# Mutating a minibinder against a Bifidobacteriaceae restriction endonuclease

The target was a restriction endonuclease from Bifidobacteriaceae, or possibly one domain of it. Its binding site combined a hydrophobic loop, an exposed strand and a group of arginines.

Target sequence: METTRIWDSRNSRHATIEHETLRPCPFCGGTPRIDDDVDDTTERYTVRCNCGGSMPGRYVPFDPSFQARVTCLYSAVERWNRRG

Starting minibinder, 65 residues: FHVDNLEYLKYPASPYLYLEIRREGDRFRVVIVQRDGGEEYGHYVIATKDELRRYQSNILRFLYQ

Here is the predicted structure of the unmutated complex.
Amino acid sequence: METTRIWDSRNSRHATIEHETLRPCPFCGGTPRIDDDVDDTTERYTVRCNCGGSMPGRYVPFDPSFQARVTCLYSAVERWNRRG
Amino acid sequence: FHVDNLEYLKYPASPYLYLEIRREGDRFRVVIVQRDGGEEYGHYVIATKDELRRYQSNILRFLYQ
Repeated sequence: METTRIWDSRNSRHATIEHETLRPCPFCGGTPRIDDDVDDTTERYTVRCNCGGSMPGRYVPFDPSFQARVTCLYSAVERWNRRG
Repeated sequence: FHVDNLEYLKYPASPYLYLEIRREGDRFRVVIVQRDGGEEYGHYVIATKDELRRYQSNILRFLYQ
């Protein structure tokens, strides 16, 4: 298990989210990371590797809630780690 | 698979997992697609020809592990 801190702007604090350890990148074998893909209208999480390999989490449009972001984070990790 | 004259490849490793590679100019769109409970999603990368050659063994290992 490993942890990721997510900023909770509604409560002005960080929350620590525990999730599965990320498996090596299926393209380059390197160690991936979780990126926070924030723009003007969306916040979502993507597992990404320096080689460019990526797996975005499940995203609900126009739902900026903290729980929706946590769900996105979990789905990104689960999808990244799922094997055949 | 052989990268040299590759334009398109769809390789079904299992009913739930396939590799798709499409050449887009001097790059390749590489997607490992997984079907899970009616949902479909994929690891993807945009790679040069040389990168794709380097990634081949890792991709195959992923498909058959």

All structures and binding effects were computed with a model, not measured.

At the start, binder residues Val30 and Ile32 on strand 3, His43 and Val45 on strand 4, and Tyr55, Asn58, Ile59 and Phe62 on the helix gathered around the target's loop residues Pro26 and Phe27. Binder Tyr44 paired backbone to backbone with target Ser54. On the polar side, binder Gln34, Asp36 and Tyr41 met target Arg82, while binder Glu39 formed salt bridges with target Arg58 and Arg79.

Each candidate was built on the best design so far, called the template, and compared with it.

## Val45 to Leu

Val45 to Leu in the binder likely made a better binder than the starting template. On strand 4, valine had rested against target Phe27, Cys51, Gly52 and Gly53, and leucine kept the same partners. Glycines leave the backbone exposed, and the longer side chain may have covered that surface more fully. The gain came even though binder Val30 eased away from target Phe27 and binder Ile59 lost its backbone hydrogen bond to target Pro26. Leu45 was carried forward.

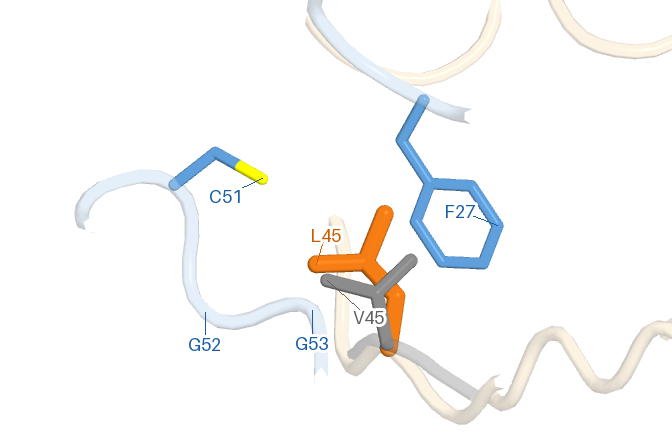
Val45 to Leu, with the old side chain in gray, the new one in orange, and target Phe27, Cys51, Gly52 and Gly53 in blue. Each close-up shows one of several predicted models, with close polar atoms joined by dashes; the text goes by what most predictions agree on, which may be fewer bonds.

## Tyr55 to Met

The predicted affinity of the Tyr55 to Met candidate sank below the template's. From the binder's helix, tyrosine had leaned on target Phe27 and Cys28. Methionine still reached Phe27 but exchanged Cys28 for Cys51. A flexible thioether was probably a poor substitute for a flat, rigid ring against this loop, and the template kept Tyr55.

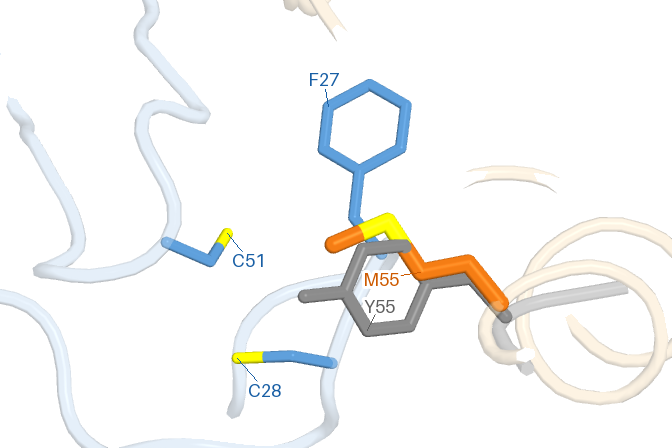
Binder Tyr55 to Met beside target Phe27, Cys28 and Cys51.

## Gln34 to Ala with Tyr55 to Met

For binding to the target, Gln34 to Ala together with Tyr55 to Met was predicted to be very harmful. In the template, Gln34 on strand 3 hydrogen-bonded to the backbone of target Arg82, and Tyr55 lay against target Phe27 and Cys28. The model could not place the mutant reliably, so its contacts were unknown. Since Met55 alone had cost less, removing the glutamine's amide probably added to the damage, although Ala34 was not tested separately. Neither mutation was kept.

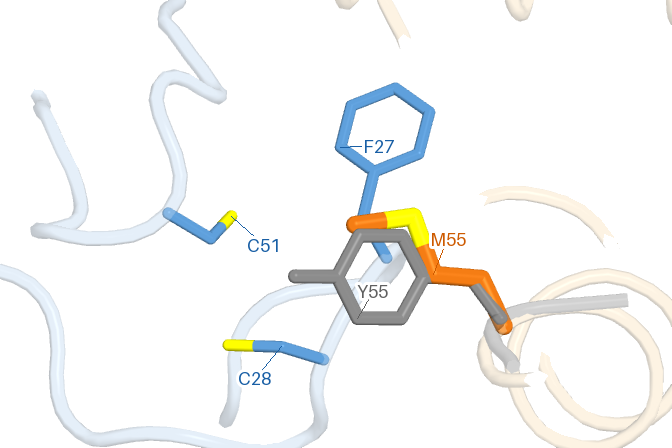
Tyr55 to Met from the paired mutations, with target Phe27, Cys28 and Cys51.

## Val30 to Ile

With Val30 to Ile swapped in, the candidate was expected to bind much like the template. This strand 3 valine only grazed target Phe27, and isoleucine did the same. The extra carbon apparently found nothing useful to cover, so Val30 stayed.

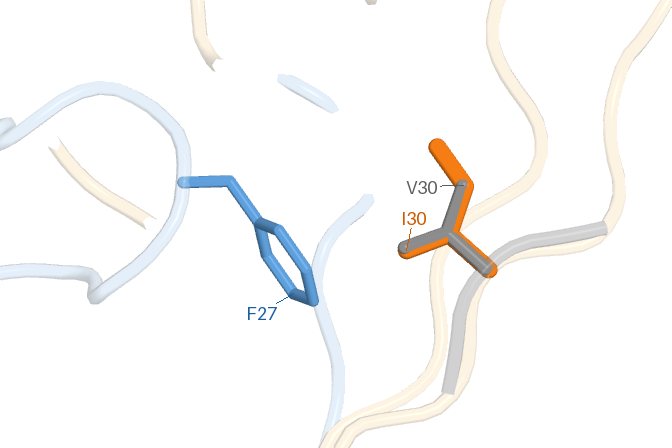
Binder Val30 to Ile near target Phe27.

## Tyr44 to Ser

For Tyr44 to Ser, the model expected binding to rise. Tyrosine on strand 4 had held target Ser54 through the backbone alone. Serine preserved that pairing and added a further hydrogen bond to Ser54. Its hydroxyl sits close to the main chain, which plausibly suited a polar partner directly across the paired strands. This candidate became the template, now carrying Ser44 and Leu45.

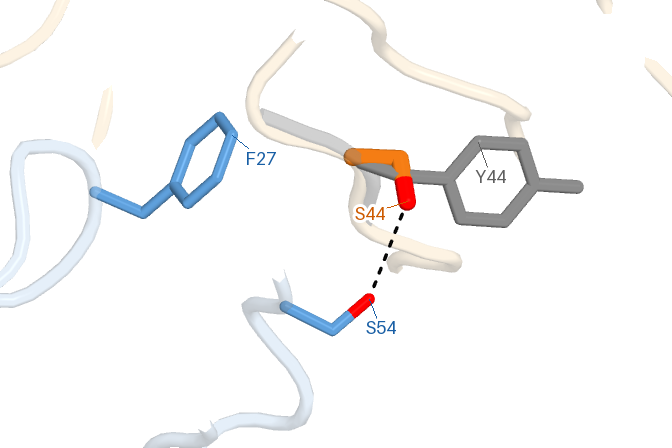
Binder Tyr44 to Ser with target Phe27 and Ser54.

## Phe62 to Leu

Phe62 to Leu gave what was likely a far poorer binder than the template. Both side chains reached from the helix to target Pro26 and Arg83, but contacts changed elsewhere. Binder Ile32 came away from target Pro26 and Phe27, and binder Gln34 lost its hydrogen bond to the backbone of target Arg82. An aromatic face suits both proline rings and arginine side chains, and here it may also have helped seat strand 3. Phe62 was retained.

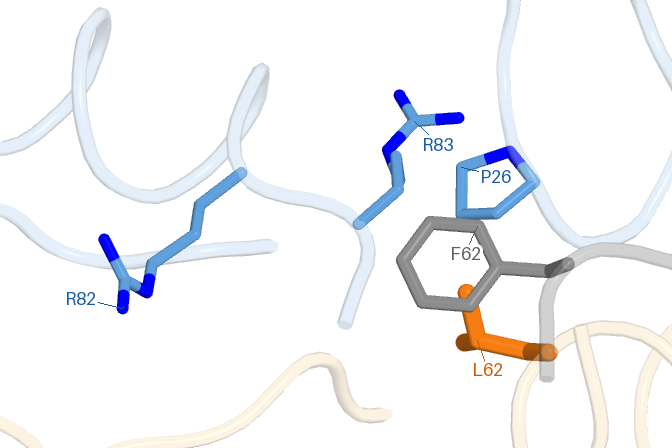
Binder Phe62 to Leu with target Pro26, Arg82 and Arg83.

## Gly42 to Ala with Leu45 to Val

The modelled affinity of the candidate combining Gly42 to Ala and Leu45 to Val stayed about level with the template's. On strand 4, glycine had brushed target Ser54 and Met55, and alanine extended that light contact to Pro56. Valine kept all of leucine's partners. Elsewhere, binder Ile32 left target Pro26, and binder Gln34 and His43 lost their hydrogen bonds to the backbones of target Arg82 and Trp80, respectively.

Given those losses and leucine's earlier advantage, the contacts did not explain the even result. Alanine may have compensated, but it was not tried alone. The template was unchanged.

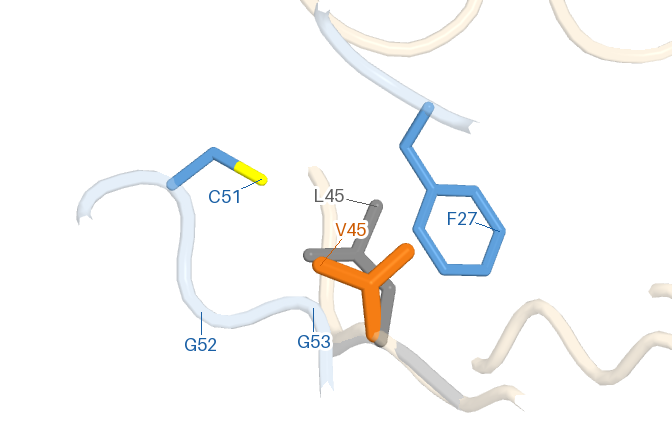
Binder Leu45 to Val beside target Phe27, Cys51, Gly52 and Gly53.

## Gly42 to Tyr

In the prediction, Gly42 to Tyr was severely harmful to binding. Despite its size, tyrosine only skimmed target Ser54, Met55 and Pro56. Meanwhile, binder Ile32 and Gln34 lost their packing against target Pro26 and Arg82, respectively, and binder His43 lost its hydrogen bond to target Trp80. The ring may have disturbed the seating of strand 4 while offering little in return. The Ala42 candidate had tolerated similar losses, however, so they could not by themselves account for the size of the drop. Gly42 stayed.

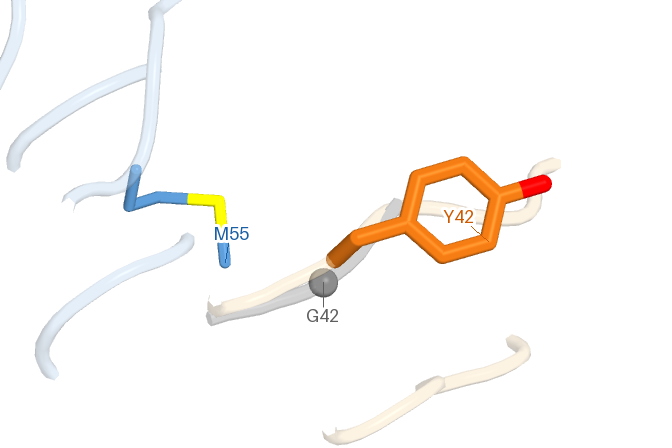
Binder Gly42 to Tyr next to target Met55.

## Ser44 to Val with Tyr55 to Trp

Swapping in Ser44 to Val and Tyr55 to Trp left a much weaker binder, according to the model. Valine maintained the backbone pairing with target Ser54 but had no hydroxyl for the additional hydrogen bond. Tryptophan kept tyrosine's contacts with target Phe27 and Cys28 and also reached Cys51. Binder Ile32 again lost target Pro26, and binder His43 its bond to the backbone of target Trp80. Both the missing hydroxyl and the larger ring could have contributed, and this candidate alone could not separate them. It was set aside.

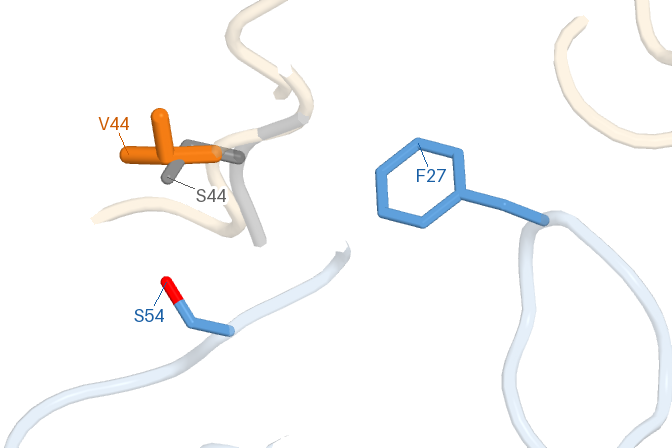
Binder Ser44 to Val with target Phe27 and Ser54.

## Ile32 to Val with Phe62 to Asp

For Ile32 to Val combined with Phe62 to Asp, the model expected binding to fall steeply. Isoleucine on strand 3 had covered target Pro26 and Phe27, whereas valine scarcely reached Phe27. Aspartate stayed against target Pro26 and replaced the ring's packing on Arg83 with a salt bridge, while binder Tyr55 picked up target Cys51. The charge pair apparently could not repay the hydrophobic surface given up, though each mutation's share was unclear. Neither was carried forward.

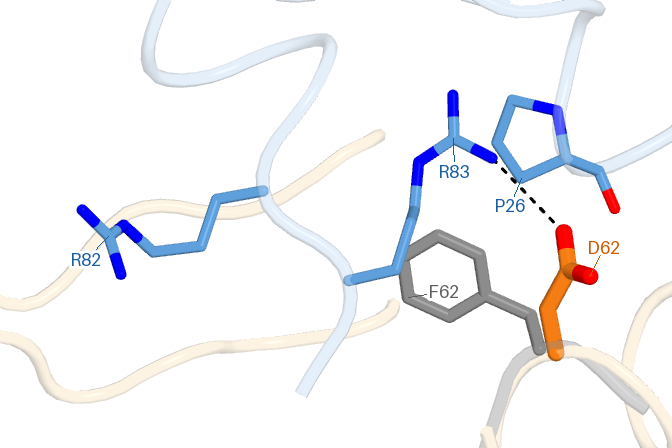
Binder Phe62 to Asp with target Pro26, Arg82 and Arg83.

## Gln65 to Tyr

Gln65 to Tyr, at the binder's C-terminus, likely made a poorer binder than the template. Glutamine in this terminal loop made only glancing contact with target Arg83, as did tyrosine. The contacts offered no explanation for the decline, and Gln65 remained.

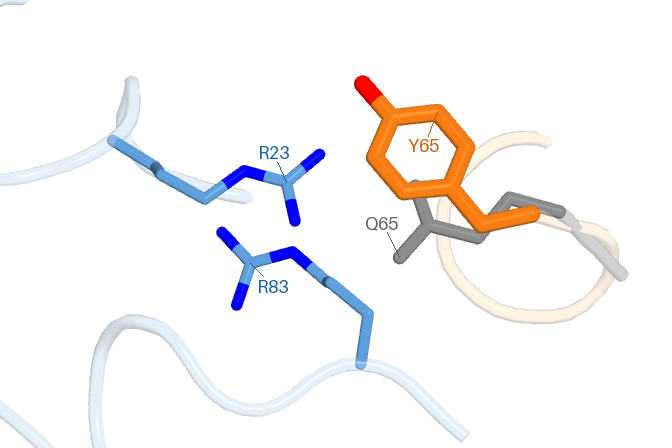
Binder Gln65 to Tyr with target Arg23 and Arg83.

## Tyr11 to Leu with Ile32 to Leu

The computed affinity of the candidate with Tyr11 to Leu and Ile32 to Leu rose above the template's. Position 11, on strand 1, had no consistent contact with the target before or after. At position 32, leucine lay against target Pro26 and Phe27, as isoleucine had. Moving the branch point outward may have improved that fit, but an indirect effect of Leu11 on the binder's fold could not be excluded. Both mutations joined Ser44 and Leu45 in the template.

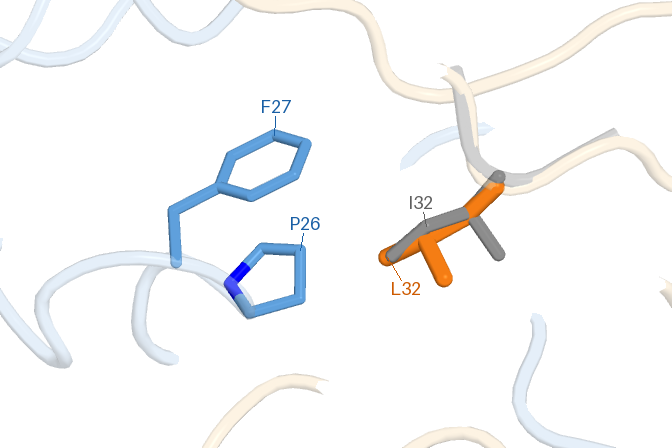
Binder Ile32 to Leu beside target Pro26 and Phe27.

## Leu32 to Tyr

For target binding, Leu32 to Tyr was computed to be highly damaging. Tyrosine retained leucine's contacts with target Pro26 and Phe27 and added a hydrogen bond to the Pro26 backbone, while binder Tyr55 gained target Cys51. Nothing in those contacts explained the loss. One possibility was that a large ring with a polar tip crowded a space better suited to an aliphatic side chain. Leu32 was kept.

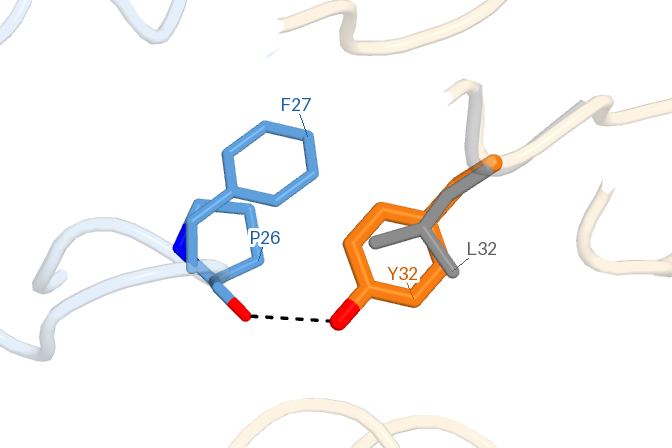
Binder Leu32 to Tyr beside target Pro26 and Phe27.

## His43 to Asp

With His43 to Asp swapped in, the binder ended up far weaker in the prediction. From strand 4, histidine had nestled among target Pro26, Phe27, Met55 and Trp80 and hydrogen-bonded to the Trp80 backbone. No trustworthy bound arrangement emerged for the mutant. Aspartate would remove the ring and put a negative charge among largely nonpolar neighbours, a plausible reason for the result. The template kept His43.

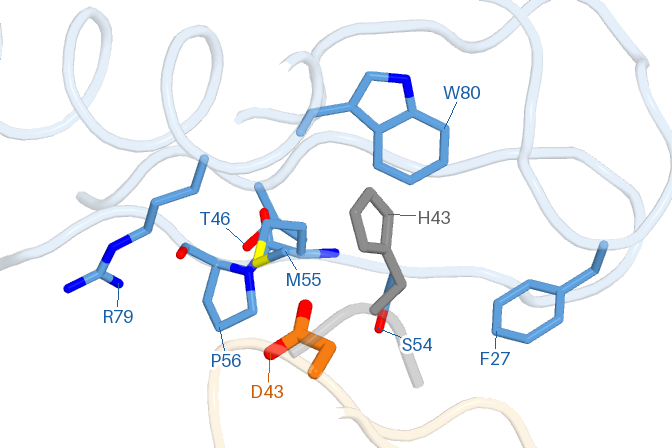
His43 to Asp, laid onto the template's pose, with target Pro56, Phe27, Thr46, Ser54, Met55, Arg79 and Trp80.

## Asp36 to Glu

For Asp36 to Glu, the model expected binding to hold. Either acid on strand 3 lay against target Arg82 and formed a salt bridge with it. The longer glutamate also approached the like charge of target Glu78, which may have cancelled any benefit of its reach. Asp36 stayed in the template.

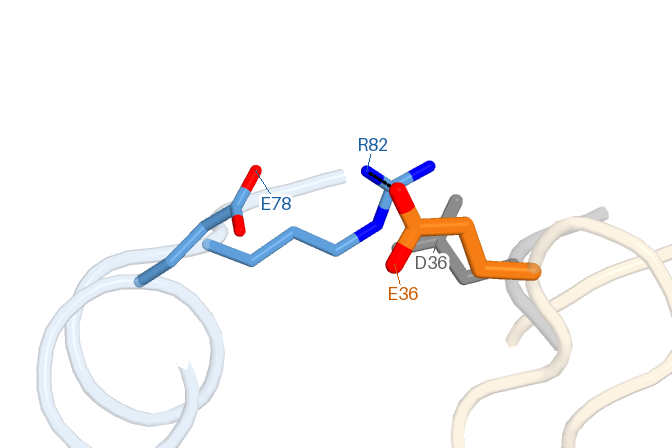
Binder Asp36 to Glu with target Glu78 and Arg82.

## Tyr55 to Trp

Tyr55 to Trp on its own likely yielded a poorer binder than the template. The indole kept target Phe27 and Cys28 and added Cys51. As methionine had also fallen short, this helix position seemed to prefer tyrosine's particular size and shape. The drop was smaller than when Ser44 to Val had accompanied it, hinting that valine carried a cost of its own, although the templates differed. Tyr55 was retained.

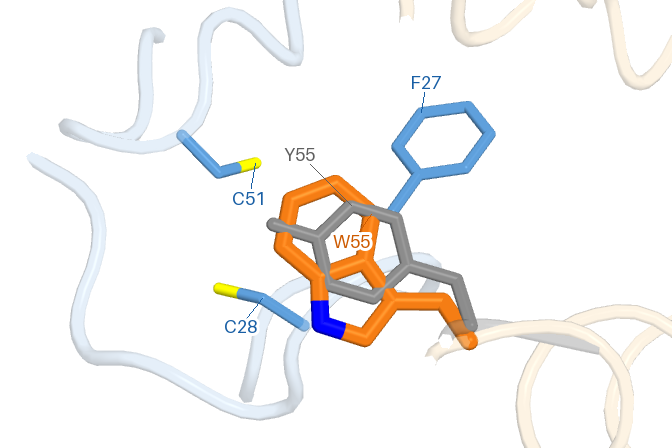
Binder Tyr55 to Trp beside target Phe27, Cys28 and Cys51.

## Tyr41 to Trp

The Tyr41 to Trp candidate's predicted affinity fell below the template's. Both rings lay on strand 4 against target Met55, Arg79 and Arg82. With tryptophan, binder His43 gained a hydrogen bond to target Arg83, but binder Gln34 lost its hydrogen bond to target Arg82. The broader ring may have rearranged the polar contacts around these arginines unfavorably. The mutation was not kept.

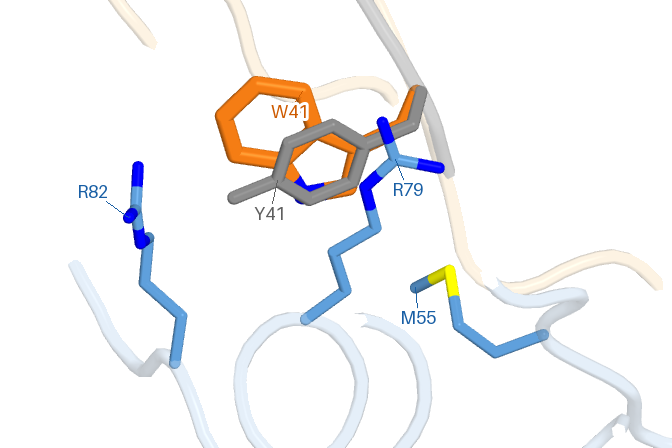
Binder Tyr41 to Trp with target Met55, Arg79 and Arg82.

## The design with Leu11, Leu32, Ser44 and Leu45

The best design overall carried Tyr11 to Leu, Ile32 to Leu, Tyr44 to Ser and Val45 to Leu. It was predicted to bind far better than the start, and its interface was modelled with confidence.

Final sequence: FHVDNLEYLKLPASPYLYLEIRREGDRFRVVLVQRDGGEEYGHSLIATKDELRRYQSNILRFLYQ

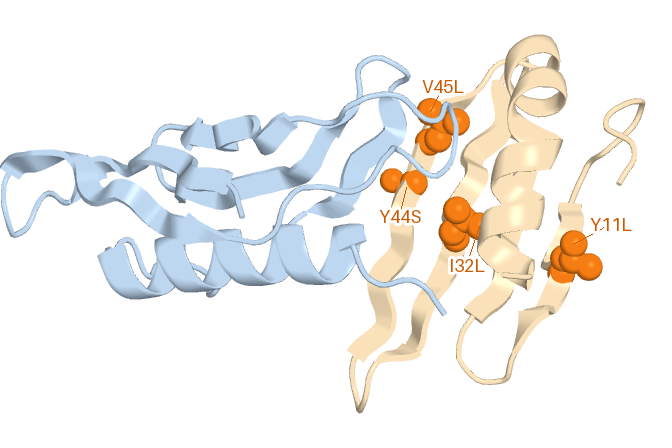
The whole final complex, with the target in pale blue, the binder in pale orange and the side chains that differ from the start as orange spheres.

## What this target wanted from a binder

The predictions favored a closely fitted hydrophobic surface around target Pro26 and Phe27. In the binder, that meant leucine at 45, leucine at 32 (introduced together with Leu11), tyrosine at 55 and phenylalanine at 62, with either valine or isoleucine at 30. Binder Asn58 and Ile59 also met Phe27 but were never varied.

Along binder strand 4, the model favored tyrosine at 41, a small residue at 42, histidine at 43 to pack and hydrogen-bond against target Trp80, and serine at 44 to supplement the backbone pairing with target Ser54. Target Arg82 was well served by binder Gln34 and either acid at 36, while the untested binder Glu39 paired with target Arg58 and Arg79.

The predictions argued against larger rings at binder positions 41 and 55, methionine at 55, tyrosine at 32, 42 or 65, and giving up the rings at 43 and 62. A new hydrogen bond or salt bridge was no guarantee of better predicted binding, and fit appeared to matter more than added contact.